Biochemist: How does a binder grip a long helical surface where greasy side chains lie among charged and polar ones? Our target is a methyl-accepting transducer domain-containing protein from an Omnitrophica bacterium.

Target sequence: MEKINKIVEGANLSAKGIQELKDSSKEIGDIVTTITSFVDQTNLLSLNAAIETARAGEAGRGFAVVAEEVRKLPDGSAHAAYRISQLVSKIISEIDKSVNLVISERQ

Starting minibinder: SSVEKFMEKFGELRELAAEIKTLMKKYTKASKKLKKNKKNPEKVLEYALKMIEIIKEINKLLAKIEKVAIEMLELAKKIRKEAEEANN

Structure prediction before any mutation:
């Protein structure tokens, strides 16, 4: 009973803790959506500025560097978010099983 | 204990996410400064490169979050195994 109680106390990862995990996973997903928007915005603002500043010579070379740096930004952010979401789903599943084991014992 | 280590790692994950949110605010400030200086090509270039560096740093933090989540999954499996053993 004491070992089970310590698991339950720490599994105050119970309903509240599981909800916090779900919230954190959703937050990470929103972060990645925003990062994708940041990449597009960086490219668009830089292009617009290049056009407005009449793009001969040195200014053109500078904005070519920006374009190249944007291309180097890894596409992996969406894949990382997907993998993190899957990991959190698996974590929640494992914790749910642990809590259900304890709840069944008390019944 | 496995539960204490799990909660420590969850705290670490949440702090990494908070760091990303701080960087997102810095991106937004740099973006606003770029727009205010859109007729000055040197300033636009400066802020565009700063915005790119912020995105790179955010991506590094996302990789750390994934690593922490892997550790949390291993701890969650250990917690379940301990619960099964206590039930038997």
């Amino acid at each position: 009973m004491e070992k089970i109680n310590k698991i339950v106390e720490g599994a105050n990862l119970s309903a509240k803790g599981i909800q916090e995990l779900k919230d954190s996973s959703k937050e990470i997903g929103d972060i990645v959506t925003t990062i994708t928007s940041f990449v597009d915005q960086t490219n668009l603002l830089s292009l617009n500025a290049a056009i407005e500043t009449a793009r001969a010579g040195e200014a053109g070379r500078g904005f070519a560097v920006v374009a190249e740096e944007v291309r180097k930004l890894p596409d992996g952010s969406a894949h990382a978010a997907y993998r993190i979401s899957q990991l959190v789903s698996k974590i929640i599943s494992e914790i749910d099983k642990s809590v259900n084991l304890v709840i069944s014992e008390r019944q | 204990s496995s539960v204490e280590k799990f909660m420590e790692k969850f705290g670490e994950l949440r702090e990494l996410a908070a760091e990303i949110k701080t960087l997102m605010k810095k991106y937004t400030k740099a973006s606003k400064k770029l727009k205010k200086n859109k007729k000055n090509p040197e300033k636009v270039l400066e802020y565009a490169l700063k915005m790119i560096e912020i995105i790179k740093e955010i991506n590094k933090l996302l990789a750390k979050i994934e690593k922490v989540a892997i550790e949390m999954l291993e701890l969650a499996k250990k917690i379940r195994k301990e619960a099964e053993e206590a039930n038997n």

Structural biologist: It must cover hydrocarbon without stranding polar groups, here using two helices. All the structures and outcomes we discuss are predicted by a model, and none is measured.

Biochemist: What do the binder mutations E46K, K60E and A86S do?

Structural biologist: On helix 2, E46 and K60 have no lasting target contact, while A86 grazes target K3 and I7. The design comes out level with its parent, the best design so far. The replacements hardly engage the target either, which probably explains it.

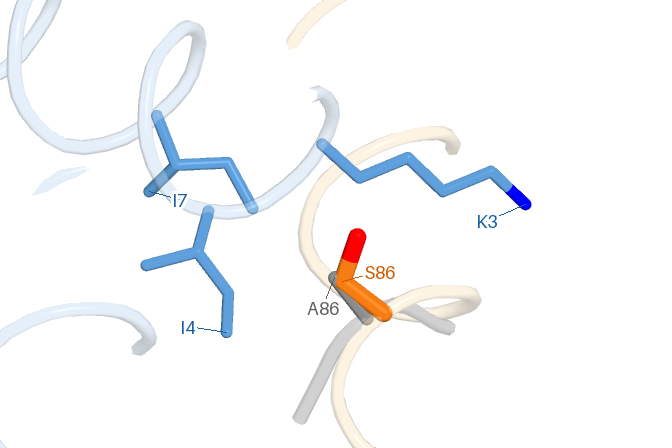
A86S near target K3, I4 and I7, with the old side chain gray, the new orange and target residues blue. In every panel, a dashed line is a polar contact in that particular model; the text goes by what most predictions agree on, which may be fewer bonds.

Biochemist: What about M7L?

Structural biologist: M7, on helix 1, rests against target L13. The prediction is essentially unchanged. Leucine finds no steady partner, suggesting that contact is dispensable.

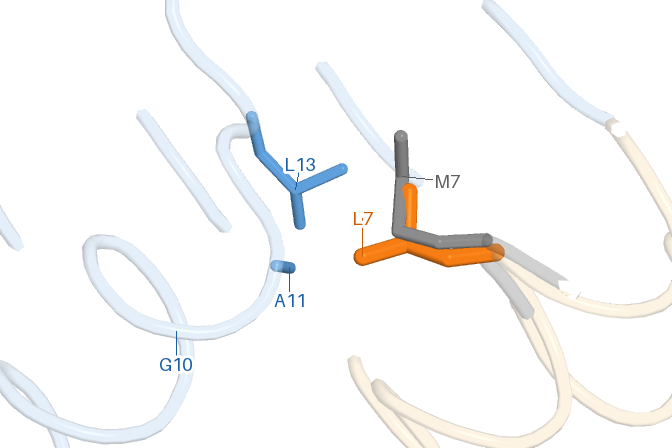
M7L beside target G10, A11 and L13.

Biochemist: And reversing a charge with K21E?

Structural biologist: K21 on helix 1 forms a salt bridge with target E27. This design ties. Glutamate faces a like charge, but new contacts from binder V3 and M7 to target A11 may compensate.

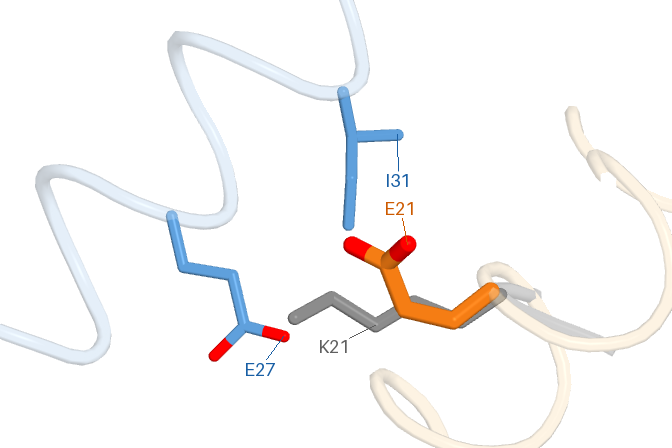
K21E with target E27 and I31.

Biochemist: What does L13W do?

Structural biologist: The binder's L13, on helix 1, skims target S24 and I28. Again, it is a draw. Tryptophan reaches target L21, I28, I84 and V88 and hydrogen-bonds to S24, so the contacts don't explain the lack of gain.

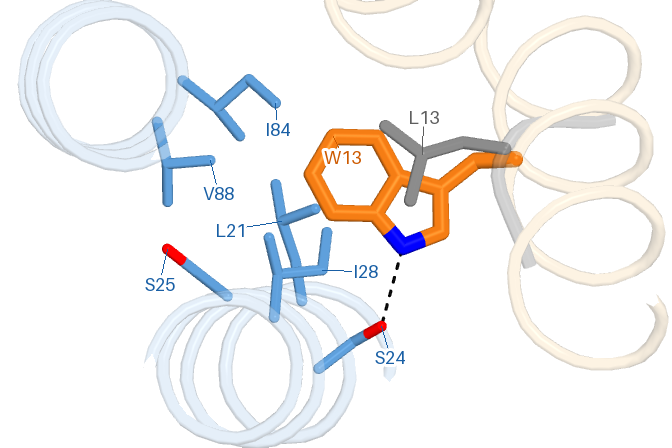
L13W among target L21, S24, I28, I84 and V88.

Biochemist: How about M7L, L73I and A76R together?

Structural biologist: M7 meets target L13; on helix 2, L73 covers target K90 and I91, and A76 nestles against I91, E94 and I95. The design comes out far behind in the prediction. L7 and I73 keep those partners, while R76 leaves I91 and hydrogen-bonds to target S98. Arginine may crowd a snug site, though it isn't tested alone.

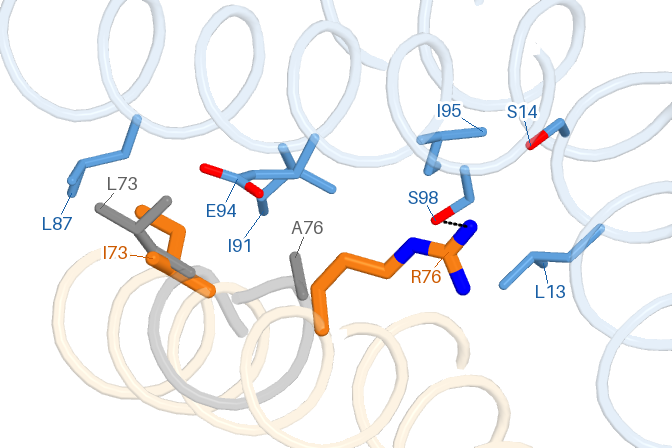
A76R and L73I near target L87, I91, E94, I95 and S98.

Biochemist: And L49R?

Structural biologist: L49 on helix 2 leans on target V66. The outcome hardly moves. Arginine only brushes target G62 and V66, perhaps offset by binder L45 meeting target F63.

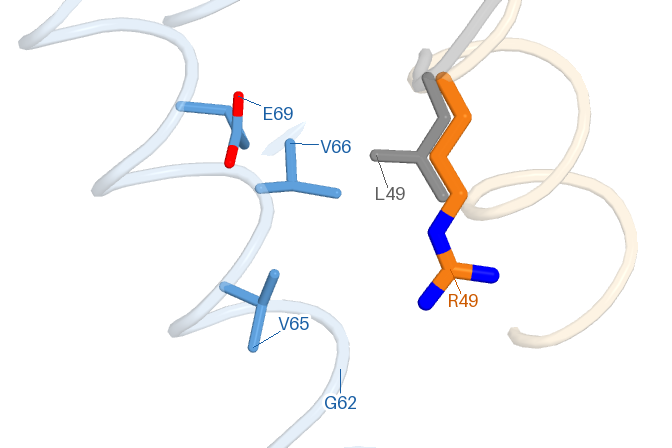
L49R beside target G62 and V66.

Biochemist: What happens with V44Q, A76W and A83L?

Structural biologist: Along helix 2, V44 touches target A49 and F63, A76 the I91 patch, and A83 target S98 and L101. This one falls behind. Q44 loses A49, W76 trades I91 for hydrogen bonds to target E94 and S98, and L83 reaches target I7 and V102. Bulk at 76 is again a suspect, without proof.

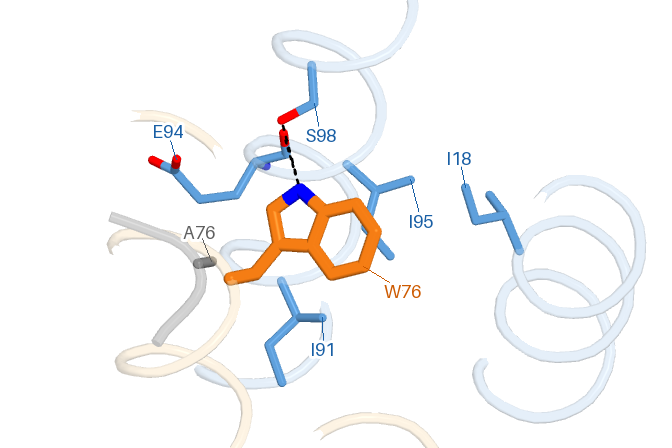
A76W against target I91, E94, I95 and S98.

Biochemist: And M51Y, I55K and R80S?

Structural biologist: On helix 2, M51 touches target T42, I55 contacts F38, V39 and L73, and R80 pairs with E94. The design stays level. The binder shifts, with Y51 meeting target L44 and L47, K55 hydrogen-bonding to T42 and S77, and S80 to E94. These bonds may repay the lost packing.

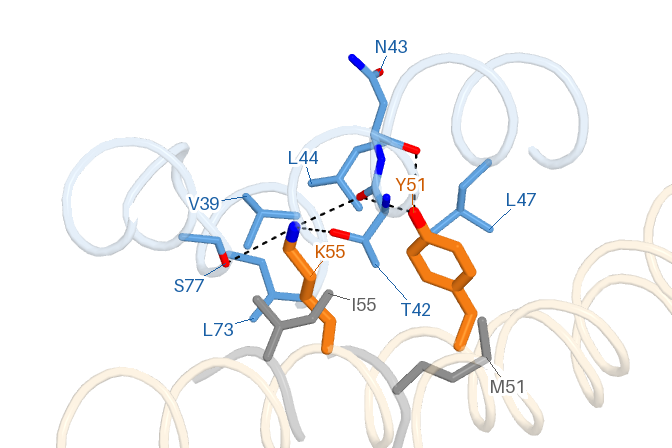
I55K and M51Y among target T42, L44, L47, L73 and S77.

Biochemist: What about K38R, in the binder's loop?

Structural biologist: K38 lightly contacts target A49, E52 and T53. Neither design leads. Arginine forms a salt bridge with E52, possibly too exposed to water to matter.

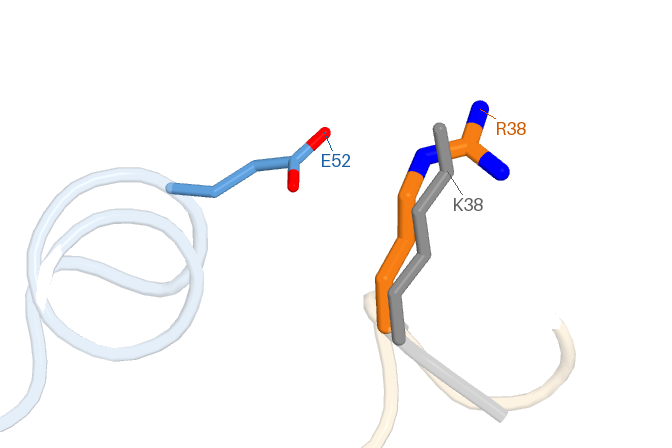
K38R with target E52.

Biochemist: How do K21I, M51Q and I70V fare?

Structural biologist: The old residues contact target E27, T42 and L87, respectively. The result matches the parent. I21 gives up the salt bridge, Q51 hydrogen-bonds to T42, and V70 keeps L87, so the bridge again looks optional.

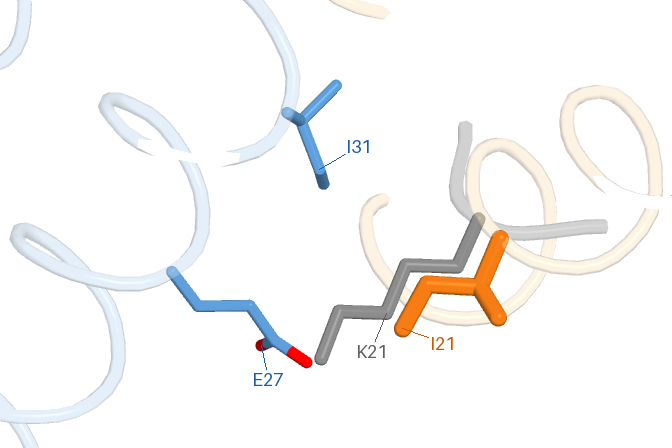
K21I near target E27 and I31.

Biochemist: And F10A, S31A and A83V?

Structural biologist: On helix 1, F10 covers target E20 and L21, and S31 hydrogen-bonds to Q41; A83 meets target S98 and L101. It is another tie. The pose moves, both alanines largely disengage, and V83 contacts target L101 and V102. Gains and losses may cancel.

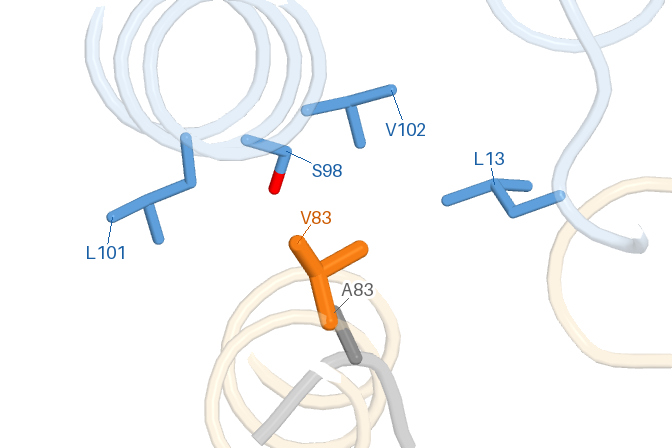
A83V near target S98, L101 and V102, with the parent overlaid on the new pose.

Biochemist: What of F10I, K56A and N59S?

Structural biologist: F10 covers target E20 and L21; on helix 2, K56 pairs with target E69 and N59 hydrogen-bonds to S77. The prediction holds steady. I10 meets target G17 and E20, while both polar links vanish, with no clear explanation for the tolerance.

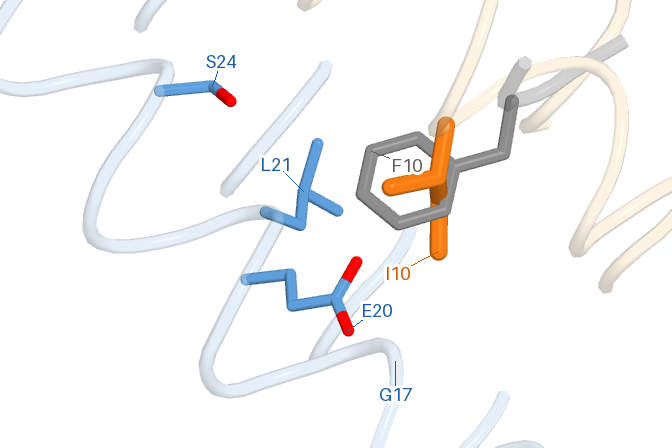
F10I beside target G17, E20, L21 and S24.

Biochemist: And A86E?

Structural biologist: A86 just reaches target K3 and I7. The design draws level. Glutamate lies against K3 without a salt bridge, probably too peripheral to count.

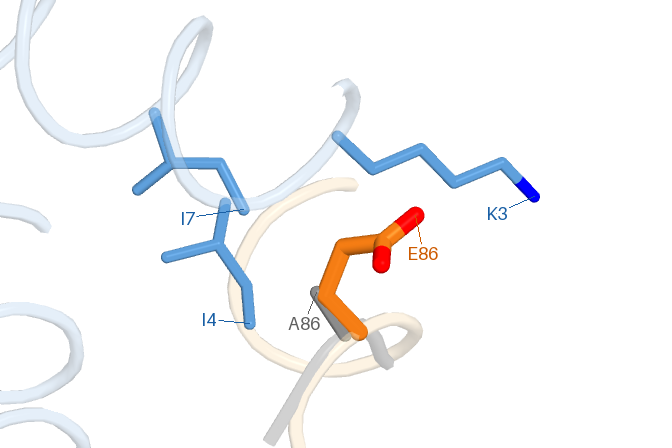
A86E with target K3, I4 and I7.

Biochemist: What do Y27L, P41K and A83V do?

Structural biologist: Y27 on helix 1 contacts target F38 and hydrogen-bonds to Q41 and T42. P41, early in helix 2, touches target T53 and F63, and A83 touches S98 and L101. The design comes out ahead in the prediction and becomes the parent. The binder resettles, with L27 against target T42 and L45, K41 against A56 and F63, and V83 against L101 and V102. A smaller residue at 27 may let the helices nest better, but no mutation can be credited individually.

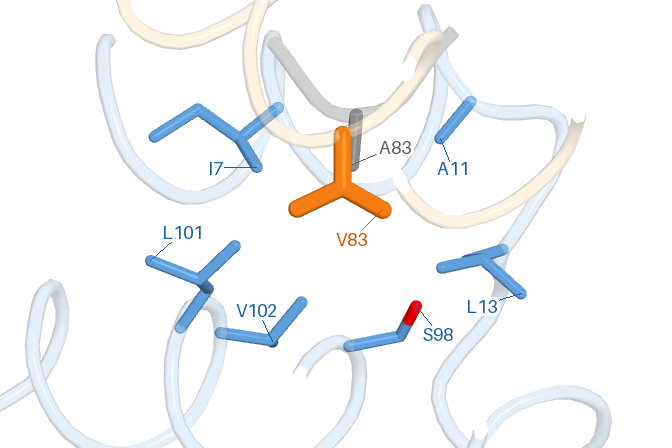
A83V near target A11, L101 and V102, with the earlier binder overlaid on the new pose.

Biochemist: How does M7L behave on this parent?

Structural biologist: M7 now lies against target E20 and S24. The swap makes little difference. Leucine retains E20, and the position again seems permissive.

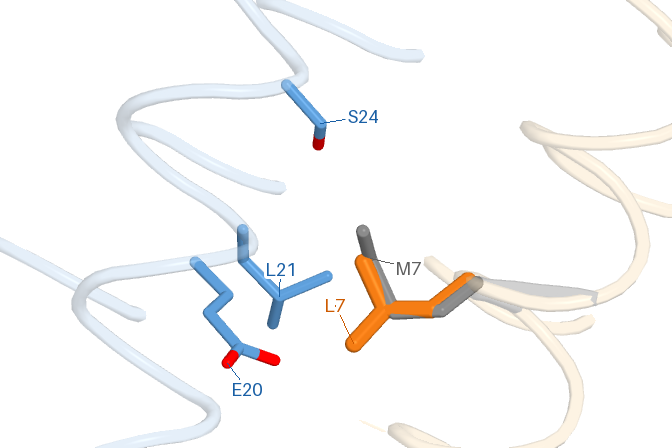
M7L beside target E20, L21 and S24.

Biochemist: And S1I, V83T and A86M?

Structural biologist: S1, at the binder's tip, hydrogen-bonds to target N12, V83 contacts L101 and V102, and A86 touches I7. This design trails the parent. I1 disengages and T83 loses V102, although M86 adds target I4. The lost hydrogen bond or a hydroxyl in a greasy patch could be responsible.

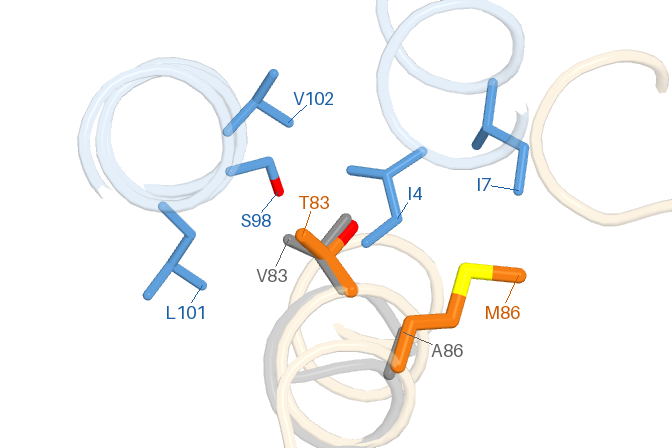
V83T and A86M near target I4, I7, L101 and V102, with the parent overlaid on the new pose.

Biochemist: What about S31W, I65L and K77Y?

Structural biologist: S31 touches target L45; on helix 2, I65 spans target I35 and I84, and K77 meets E94. The prediction puts it behind. W31 adds target N48, A49 and F63, L65 loses I35, and Y77 keeps E94. Helix 1 contacts rearrange, perhaps because tryptophan acts as a wedge, but the effects can't be separated.

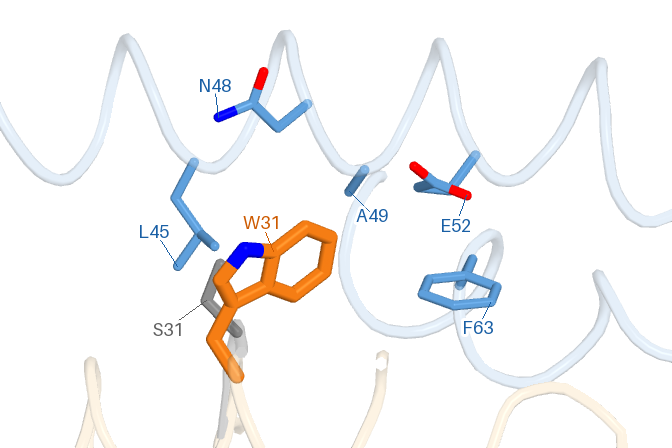
S31W among target L45, N48, A49 and F63.

Biochemist: And I58Q?

Structural biologist: I58, midway along helix 2, only grazes target T42 and S77. This design comes out ahead and is carried forward. Glutamine hydrogen-bonds to both, so its amide probably satisfies hydroxyls that isoleucine cannot.

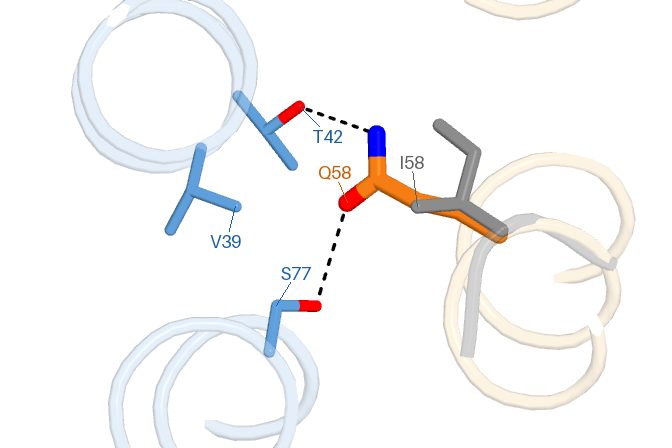
I58Q with target V39, T42 and S77.

Biochemist: What happens with M51P, N59D and L62A?

Structural biologist: On helix 2, M51 now covers target L45 and A49, N59 hydrogen-bonds to S77, and L62 contacts S77, A80 and I84. The design lands far behind. All three replacements make only glancing contact. Proline may distort the helix, aspartate may strand a charge, and alanine likely leaves a cavity; their shares are unknown.

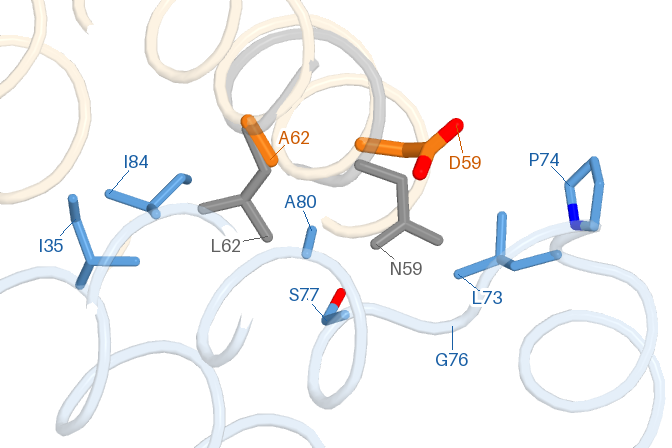
L62A and N59D near target L73, P74, S77, A80 and I84.

Biochemist: Which design is best overall?

Structural biologist: The one carrying Y27L, P41K, I58Q and A83V. It comes out far ahead of the start, with a confidently predicted interface.

Its sequence: SSVEKFMEKFGELRELAAEIKTLMKKLTKASKKLKKNKKNKEKVLEYALKMIEIIKEQNKLLAKIEKVAIEMLELAKKIRKEVEEANN

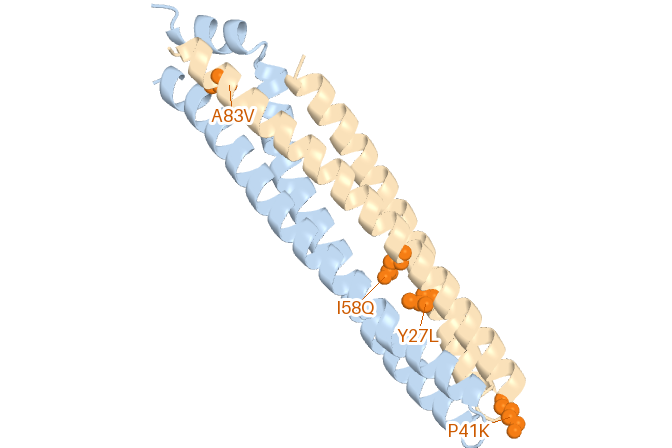
The final complex, with the target pale blue, the binder pale orange and side chains changed from the start as orange spheres.

Biochemist: So what does this target want from a binder?

Structural biologist: The predictions favor a long hydrophobic seam with a polar center. Binder F6 covers target L21, I28, I91 and I95; L27 and M51 cover target L45; L62 and I65 cover target I84; and V83 meets target L101 and V102. K41 lies against target A56 and F63. At the center, the best-supported choice is glutamine at 58, bridging target T42 and S77, with binder N59 also bonding to S77.

They also favor keeping binder positions 31 and 76 small, 62 bulky and aliphatic, 83 nonpolar and 51 free of proline, though these cautions come from combined mutations. Extra salt bridges at the edges, or bulk that merely adds contacts, bring no predicted gain.